# Reviewing nanobody mutations against a DUF1878 family protein

The helical site on this DUF1878 family protein from Bacillaceae posed a mixed chemical problem. Acidic side chains and glutamines lay beside tyrosine, leucine and isoleucine, so a binder had to cover nonpolar surface while compensating the polar groups it took out of water.

Target sequence: MDSLEKRLATLEYYHTLMLQMIEPNRFPFYHLVMERGLTREEIEELYAICDELTYLHEEQKAQGLVIFTDLLTQFAGQLNEKLEIVETVQALSKQGLYKSLMNDFIALM

Starting nanobody (VHH) sequence: QLQLVESGGGLVQAGGSMRLSCAASRNDDILSMGWHRQAPGKQRELVAKIRSGGPFYADSVKGRFTISRDNTKNTVYLQMNSLKVEDTAVYYCAAFDKETKELYWGQGTQVTVSS

Every structure and binding outcome described here was computed, and none was measured. Residues are numbered sequentially along each chain, not by an antibody scheme.

In the starting model, the binder's CDR2 loop paired Lys49 with target Glu52 and Gln78, and set Arg51 and Phe56 against target Glu45, Gly77 and Gln78. Its CDR3 loop placed Phe96 on target Ala48 and Asp51, and Leu103 on target Glu52. Binder framework residues Gln43, Leu46 and Trp105 added further packing. Each round mutated the template, meaning the best design so far, and was judged against it.

## Round 1: L31R

L31R, in CDR1, greatly reduced predicted binding. The binder's leucine had only grazed target Glu44, Glu45 and Ala48, and with arginine no reliable pose emerged. A positive charge might seem suited to those glutamates, but the position may not accommodate a long polar side chain. Leu31 stayed.

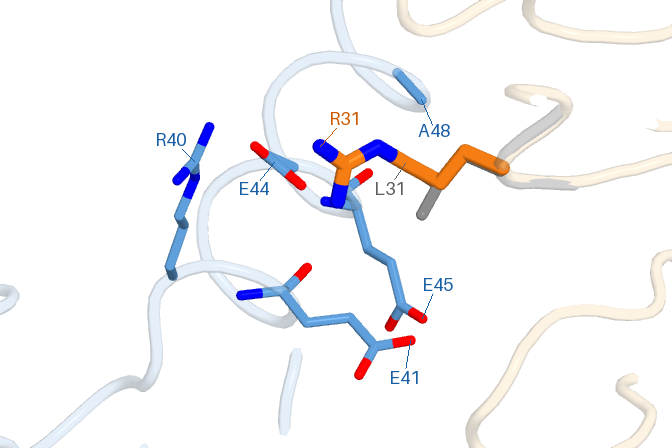
L31R overlaid on the template's pose near target Glu44, Glu45 and Ala48, with the old side chain gray, the new one orange and target residues blue. Only one of the repeated predictions is pictured each time, with dashes for its possible hydrogen bonds; only those that persist from model to model count as bonds in the text.

## Round 2: L31N

Predicted binding was reduced by L31N, though less severely than by arginine. The model again failed to settle on a pose. Asparagine is close to leucine in size, which suggests that polarity was part of the difficulty beside target Ala48. The template did not change.

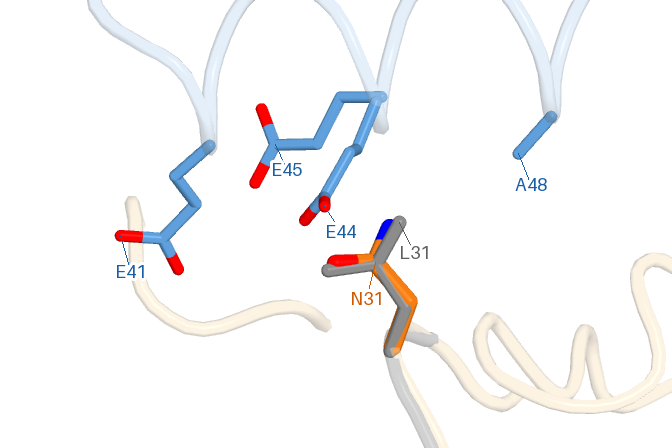
L31N overlaid on the template's pose beside target Glu41, Glu44, Glu45 and Ala48.

## Round 3: L103Y

L103Y, in CDR3, improved predicted binding and entered the template. Leucine had rested against target Glu52 alone, whereas tyrosine hydrogen-bonded to it and lay across target Glu52, Tyr55 and Leu56. Binder Leu46 and Lys49 also gained contact with target Gln74, while binder Arg51, Phe56 and Phe96 gave up some packing. Covering the nonpolar patch probably outweighed those losses.

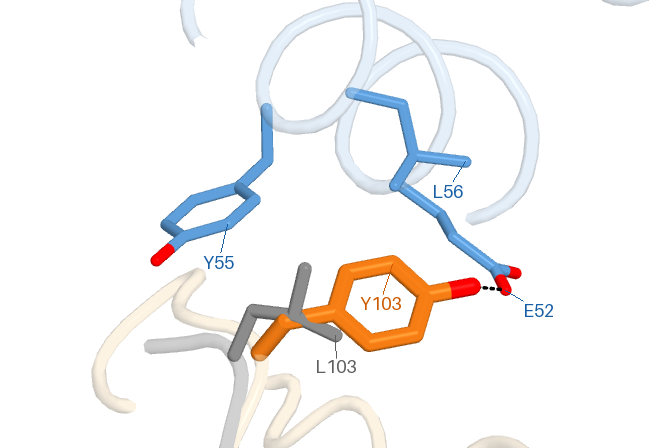
L103Y with target Glu52, Tyr55 and Leu56, the old binder overlaid on the new pose.

## Round 4: G54R

With G54R, in CDR2, predicted binding was essentially unchanged. Glycine had made no lasting contact, and arginine merely brushed target Gly77 and Gln78, neither of which offers an opposite charge. Binder Gln43 lost a hydrogen bond to target Gln63. The template kept Gly54.

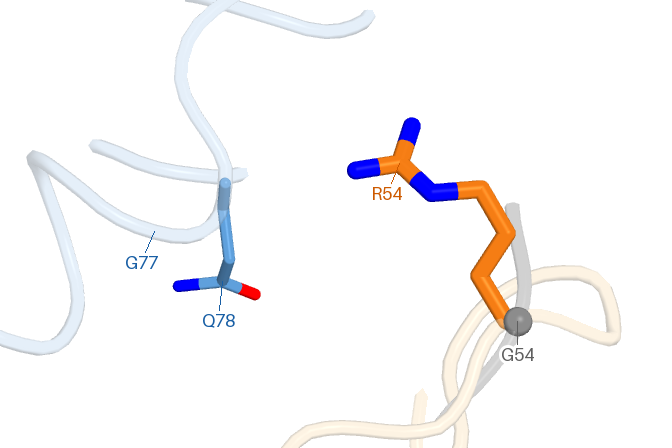
G54R beside target Gly77 and Gln78.

## Round 5: Y103V

Y103V reduced predicted binding, so tyrosine remained. Valine still met target Glu52 and Tyr55 but lost the hydrogen bond and the contact with target Leu56. The pose shifted, restoring some of the starting packing while binder Lys49 lost its hydrogen bond to target Gln74. Valine was probably too short to span the patch.

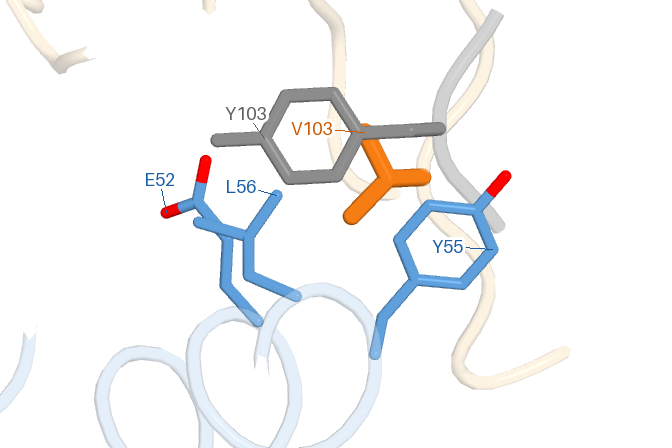
Y103V with target Glu52, Tyr55 and Leu56.

## Round 6: L31A+G54R

Together, L31A+G54R improved predicted binding, and both were carried forward. Binder Leu31 had by now been resting on target Ala48, whereas alanine made no steady contact. Binder Arg54 formed a salt bridge with target Glu45, which binder Arg51 also touched again, although the hydrogen bond from binder Gln43 to target Gln63 was lost.

G54R alone had been neutral on the same template, so the alanine mattered. A smaller residue may have let the arginine reach the glutamate, but L31A was never tested alone, and the salt bridge's share remained uncertain.

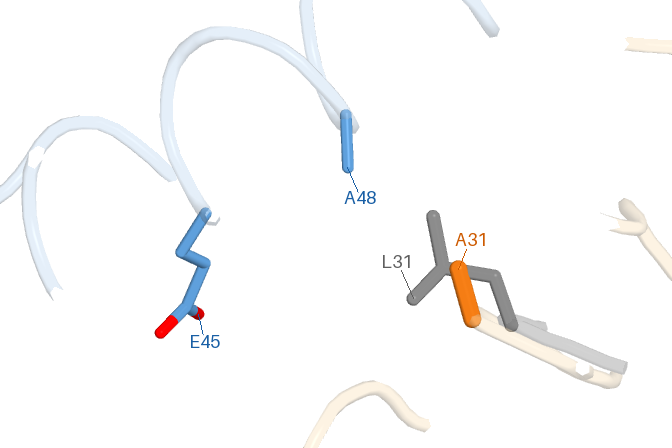
L31A beside target Glu45 and Ala48.

## Round 7: R51D+S52Y

Predicted binding fell sharply with R51D+S52Y, both in CDR2, and neither was kept. Binder Arg51 had lain along target Glu45 and Ile49, with a salt bridge to target Glu52 and a hydrogen bond to target Gln78. Binder Ser52 had only skimmed target Glu45. The variant could not be placed reliably. Aspartate among glutamates would be expected to cause repulsion, though the bulky tyrosine may also have contributed.

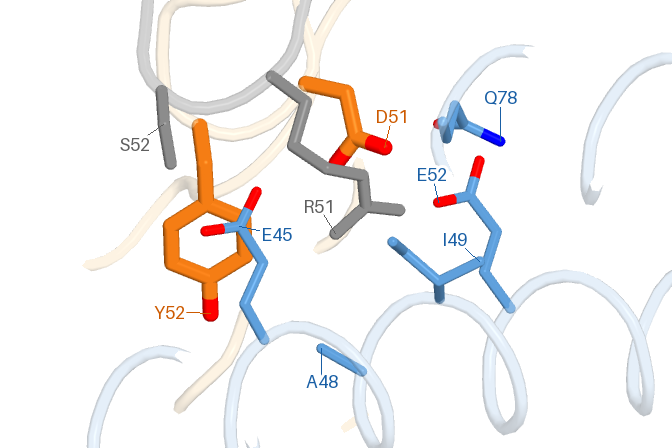
R51D+S52Y overlaid on the template's pose near target Glu45, Ile49, Glu52 and Gln78.

## Round 8: R51Y

R51Y reduced predicted binding by a large margin. Tyrosine covered target Glu45, Ala48 and Ile49, and binder Phe96 gained target Tyr55, but arginine's salt bridge to target Glu52 and hydrogen bond to target Gln78 were gone. Added packing apparently could not replace those polar links, and Arg51 stayed.

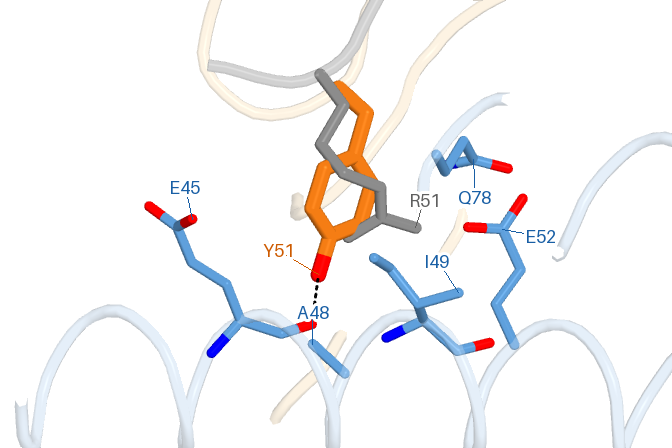
R51Y among target Glu45, Ala48, Ile49, Glu52 and Gln78.

## Round 9: F96N+Y103S

The CDR3 pair F96N+Y103S greatly reduced predicted binding and was dropped. Binder Phe96 had covered target Asp51 and Glu52, while asparagine reached only the latter. Serine retained just target Tyr55 from the tyrosine's contacts. Replacing both rings with small polar groups probably removed too much buried surface, but their separate effects were not resolved.

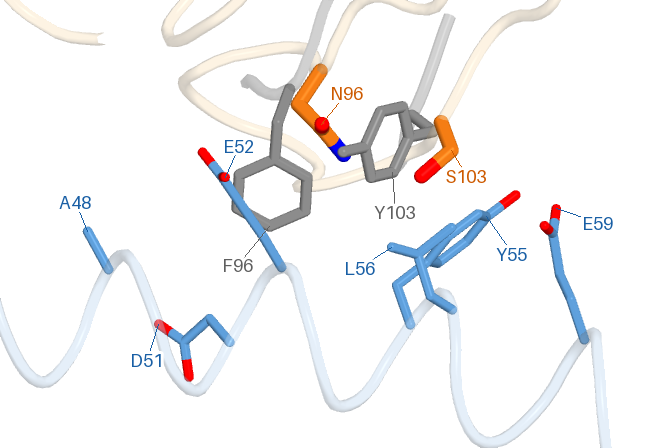
F96N+Y103S with target Asp51, Glu52, Tyr55 and Leu56.

## Round 10: K49A+E102L

K49A+E102L left predicted binding much reduced, and the template stood. Binder Lys49 had formed a salt bridge with target Glu52 and hydrogen bonds with target Gln74 and Gln78; alanine scarcely reached the last of these. In CDR3, binder Glu102 had leaned on target Tyr55, which leucine only grazed. Losing the lysine's network was the likelier cause, although neither mutation was isolated.

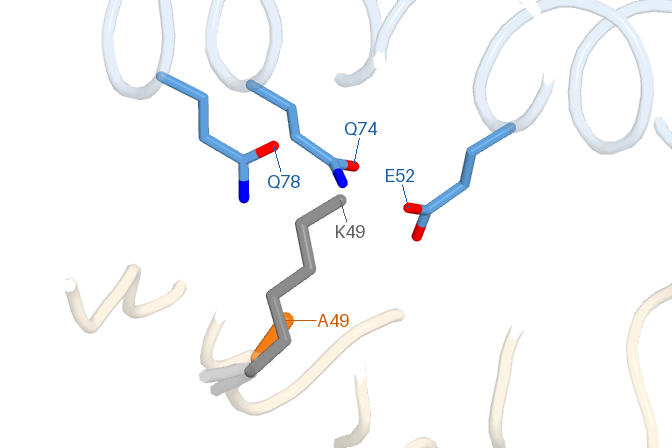
K49A with target Glu52, Gln74 and Gln78.

## Round 11: F56P

A large reduction in predicted binding followed F56P, in CDR2. Phenylalanine had spread over target Thr73, Gln74 and Gly77, whereas proline met only target Gln78, and binder Arg54 lost its salt bridge. Glycine leaves an open spot on a helix that suits a flat ring. Proline probably could not fill it and may also have strained the binder's backbone. Phe56 was retained.

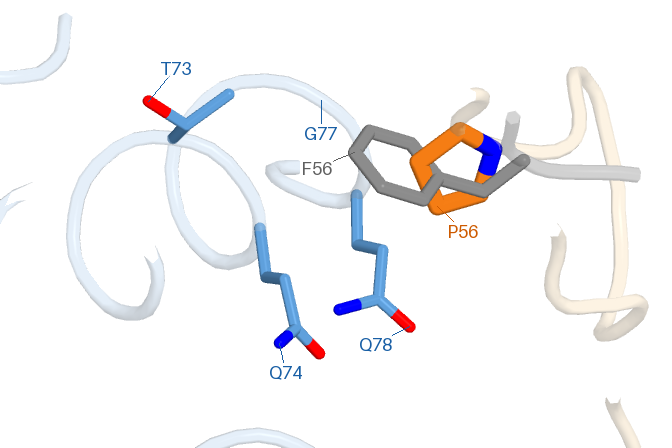
F56P against target Thr73, Gln74, Gly77 and Gln78.

## Round 12: Y103I

Predicted binding improved with Y103I, which joined the template. Isoleucine gave up the hydrogen bond to target Glu52 but kept the packing against target Glu52, Tyr55 and Leu56, and binder Phe96 regained target Ala48. The hydroxyl therefore seemed dispensable. Reaching target Leu56 may have mattered more, since tyrosine and isoleucine did so while leucine, valine and serine did not.

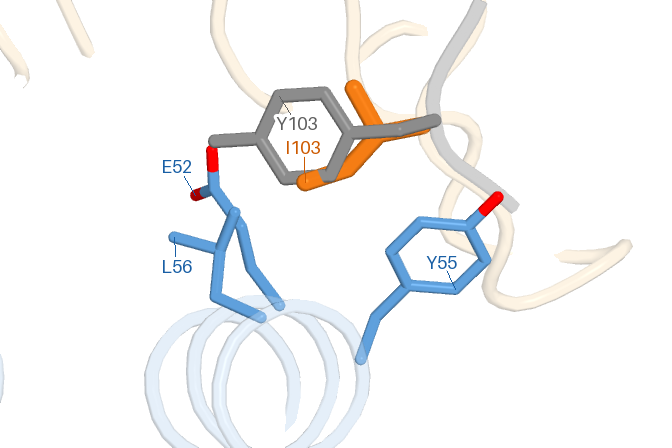
Y103I against target Glu52, Tyr55 and Leu56.

## Round 13: E102K

E102K left predicted binding about the same and was not adopted. Lysine rested on target Tyr55 just as glutamate had. Charge seemed to matter little here, presumably because neither side chain had a charged partner on the target.

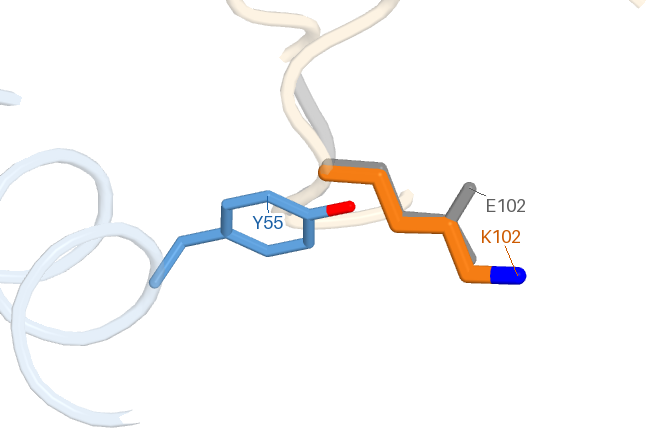
E102K beside target Tyr55.

## Round 14: F96K

F96K sharply reduced predicted binding, so the template kept phenylalanine. The ring had covered target Ala48, Asp51 and Glu52, and the lysine variant had no dependable pose. Despite the nearby acids, this spot appeared to call for packing against the alanine and the carbon portions of the acidic side chains.

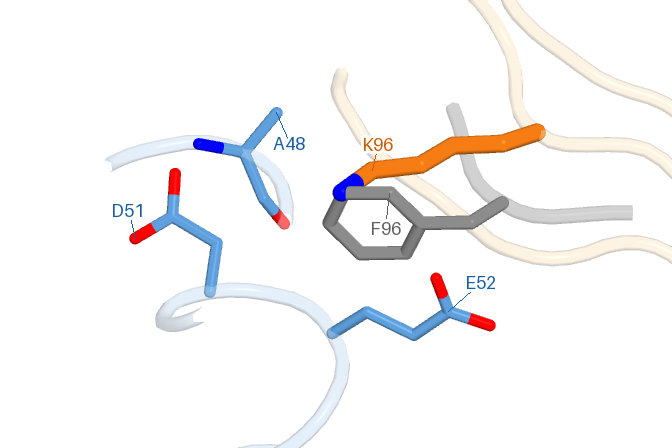
F96K with target Ala48, Asp51 and Glu52.

## Round 15: S32Y

With S32Y, in CDR1, predicted binding was greatly reduced. Serine's hydrogen bond to target Glu52 gave way to simple packing, and binder Phe96 lost target Ala48. Tyrosine also carries a hydroxyl, but probably held it too far out while crowding its neighbours. Ser32 stayed.

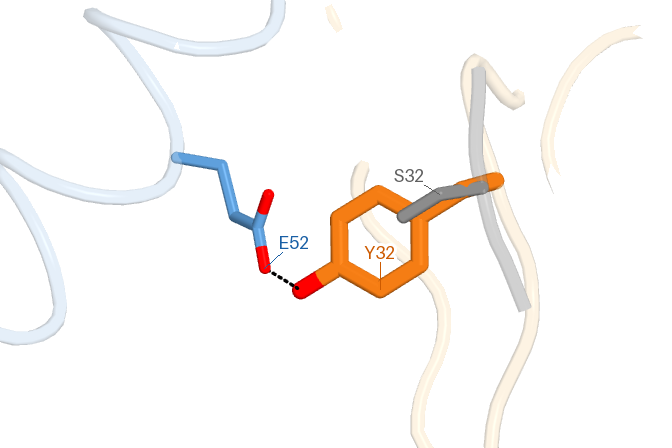
S32Y beside target Glu52.

## Round 16: F96L

Predicted binding dropped steeply with F96L, which was set aside. In place of the ring's contacts with target Ala48, Asp51 and Glu52, there was no trustworthy pose. Leucine is nonpolar too, so the size or flat shape of phenylalanine probably mattered as well.

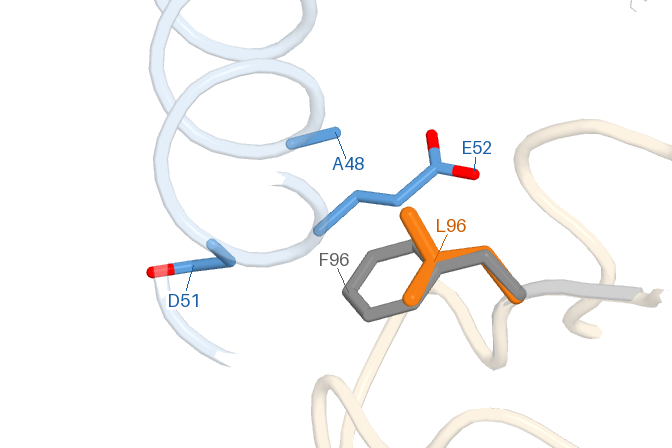
F96L overlaid on the template's pose near target Ala48, Asp51 and Glu52.

## Round 17: F96M+E102Y

F96M+E102Y strongly reduced predicted binding and was not carried forward. Methionine held only target Glu52, while binder Tyr102 kept the contact with target Tyr55. Binder Arg54, Phe56 and Ile103 lost their links to target Glu45, Thr73 and Glu52, respectively. Loss of the phenylalanine ring would fit the earlier rounds, but a role for Tyr102 could not be excluded.

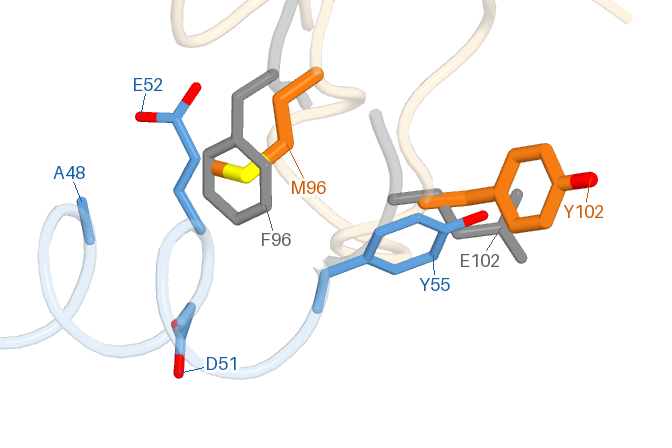
F96M+E102Y with target Ala48, Asp51, Glu52 and Tyr55.

## Round 18: F96R

F96R greatly reduced predicted binding, leaving the template as it was. No convincing pose was found. Arginine's flat, charged tip apparently could not stand in for a nonpolar ring over target Ala48, Asp51 and Glu52.

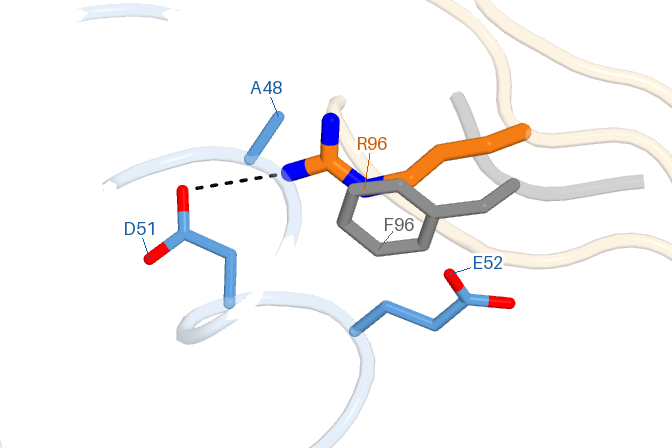
F96R with target Ala48, Asp51 and Glu52.

## The design carrying L31A+G54R+L103I

The best design was the template from round 12, whose predicted binding was greatly improved over the start and whose interface was modelled with confidence.

Its sequence: QLQLVESGGGLVQAGGSMRLSCAASRNDDIASMGWHRQAPGKQRELVAKIRSGRPFYADSVKGRFTISRDNTKNTVYLQMNSLKVEDTAVYYCAAFDKETKEIYWGQGTQVTVSS

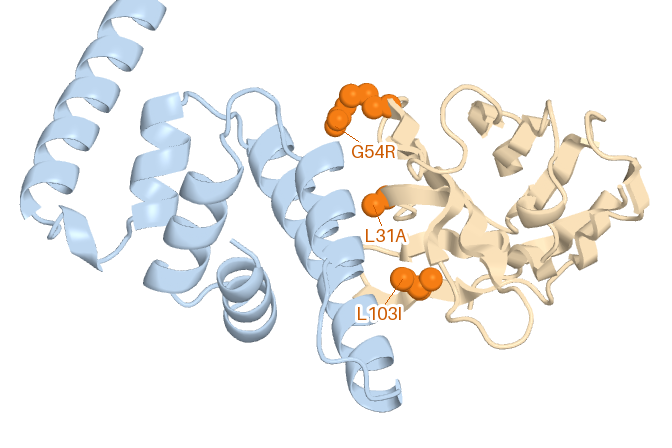
The whole final complex, with the target pale blue, the binder pale orange and the side chains of L31A+G54R+L103I as orange spheres.

## What the predictions favored

The predictions favored a polar network centred on target Glu52. Binder Lys49 and Arg51 supplied long, positive side chains that paired with it and also reached target Gln74 and Gln78, while binder Ser32 added a short hydrogen-bond donor. At the edge, binder Arg54 paired with target Glu45 when accompanied by the small binder Ala31.

Around that network, they favored well-fitted nonpolar groups: binder Phe96 over target Ala48, Asp51 and Glu52, binder Phe56 over target Thr73, Gln74 and Gly77, and binder Ile103 reaching target Tyr55 and Leu56. Binder position 102 accepted either charge.

On the binder, they disfavored replacing either phenylalanine, removing the central positive charges, placing arginine or asparagine at 31, adding bulk at 32, and shortening the side chain at 103. Although the site was acidic, positive charge was favored only where it formed a definite salt bridge without displacing a ring.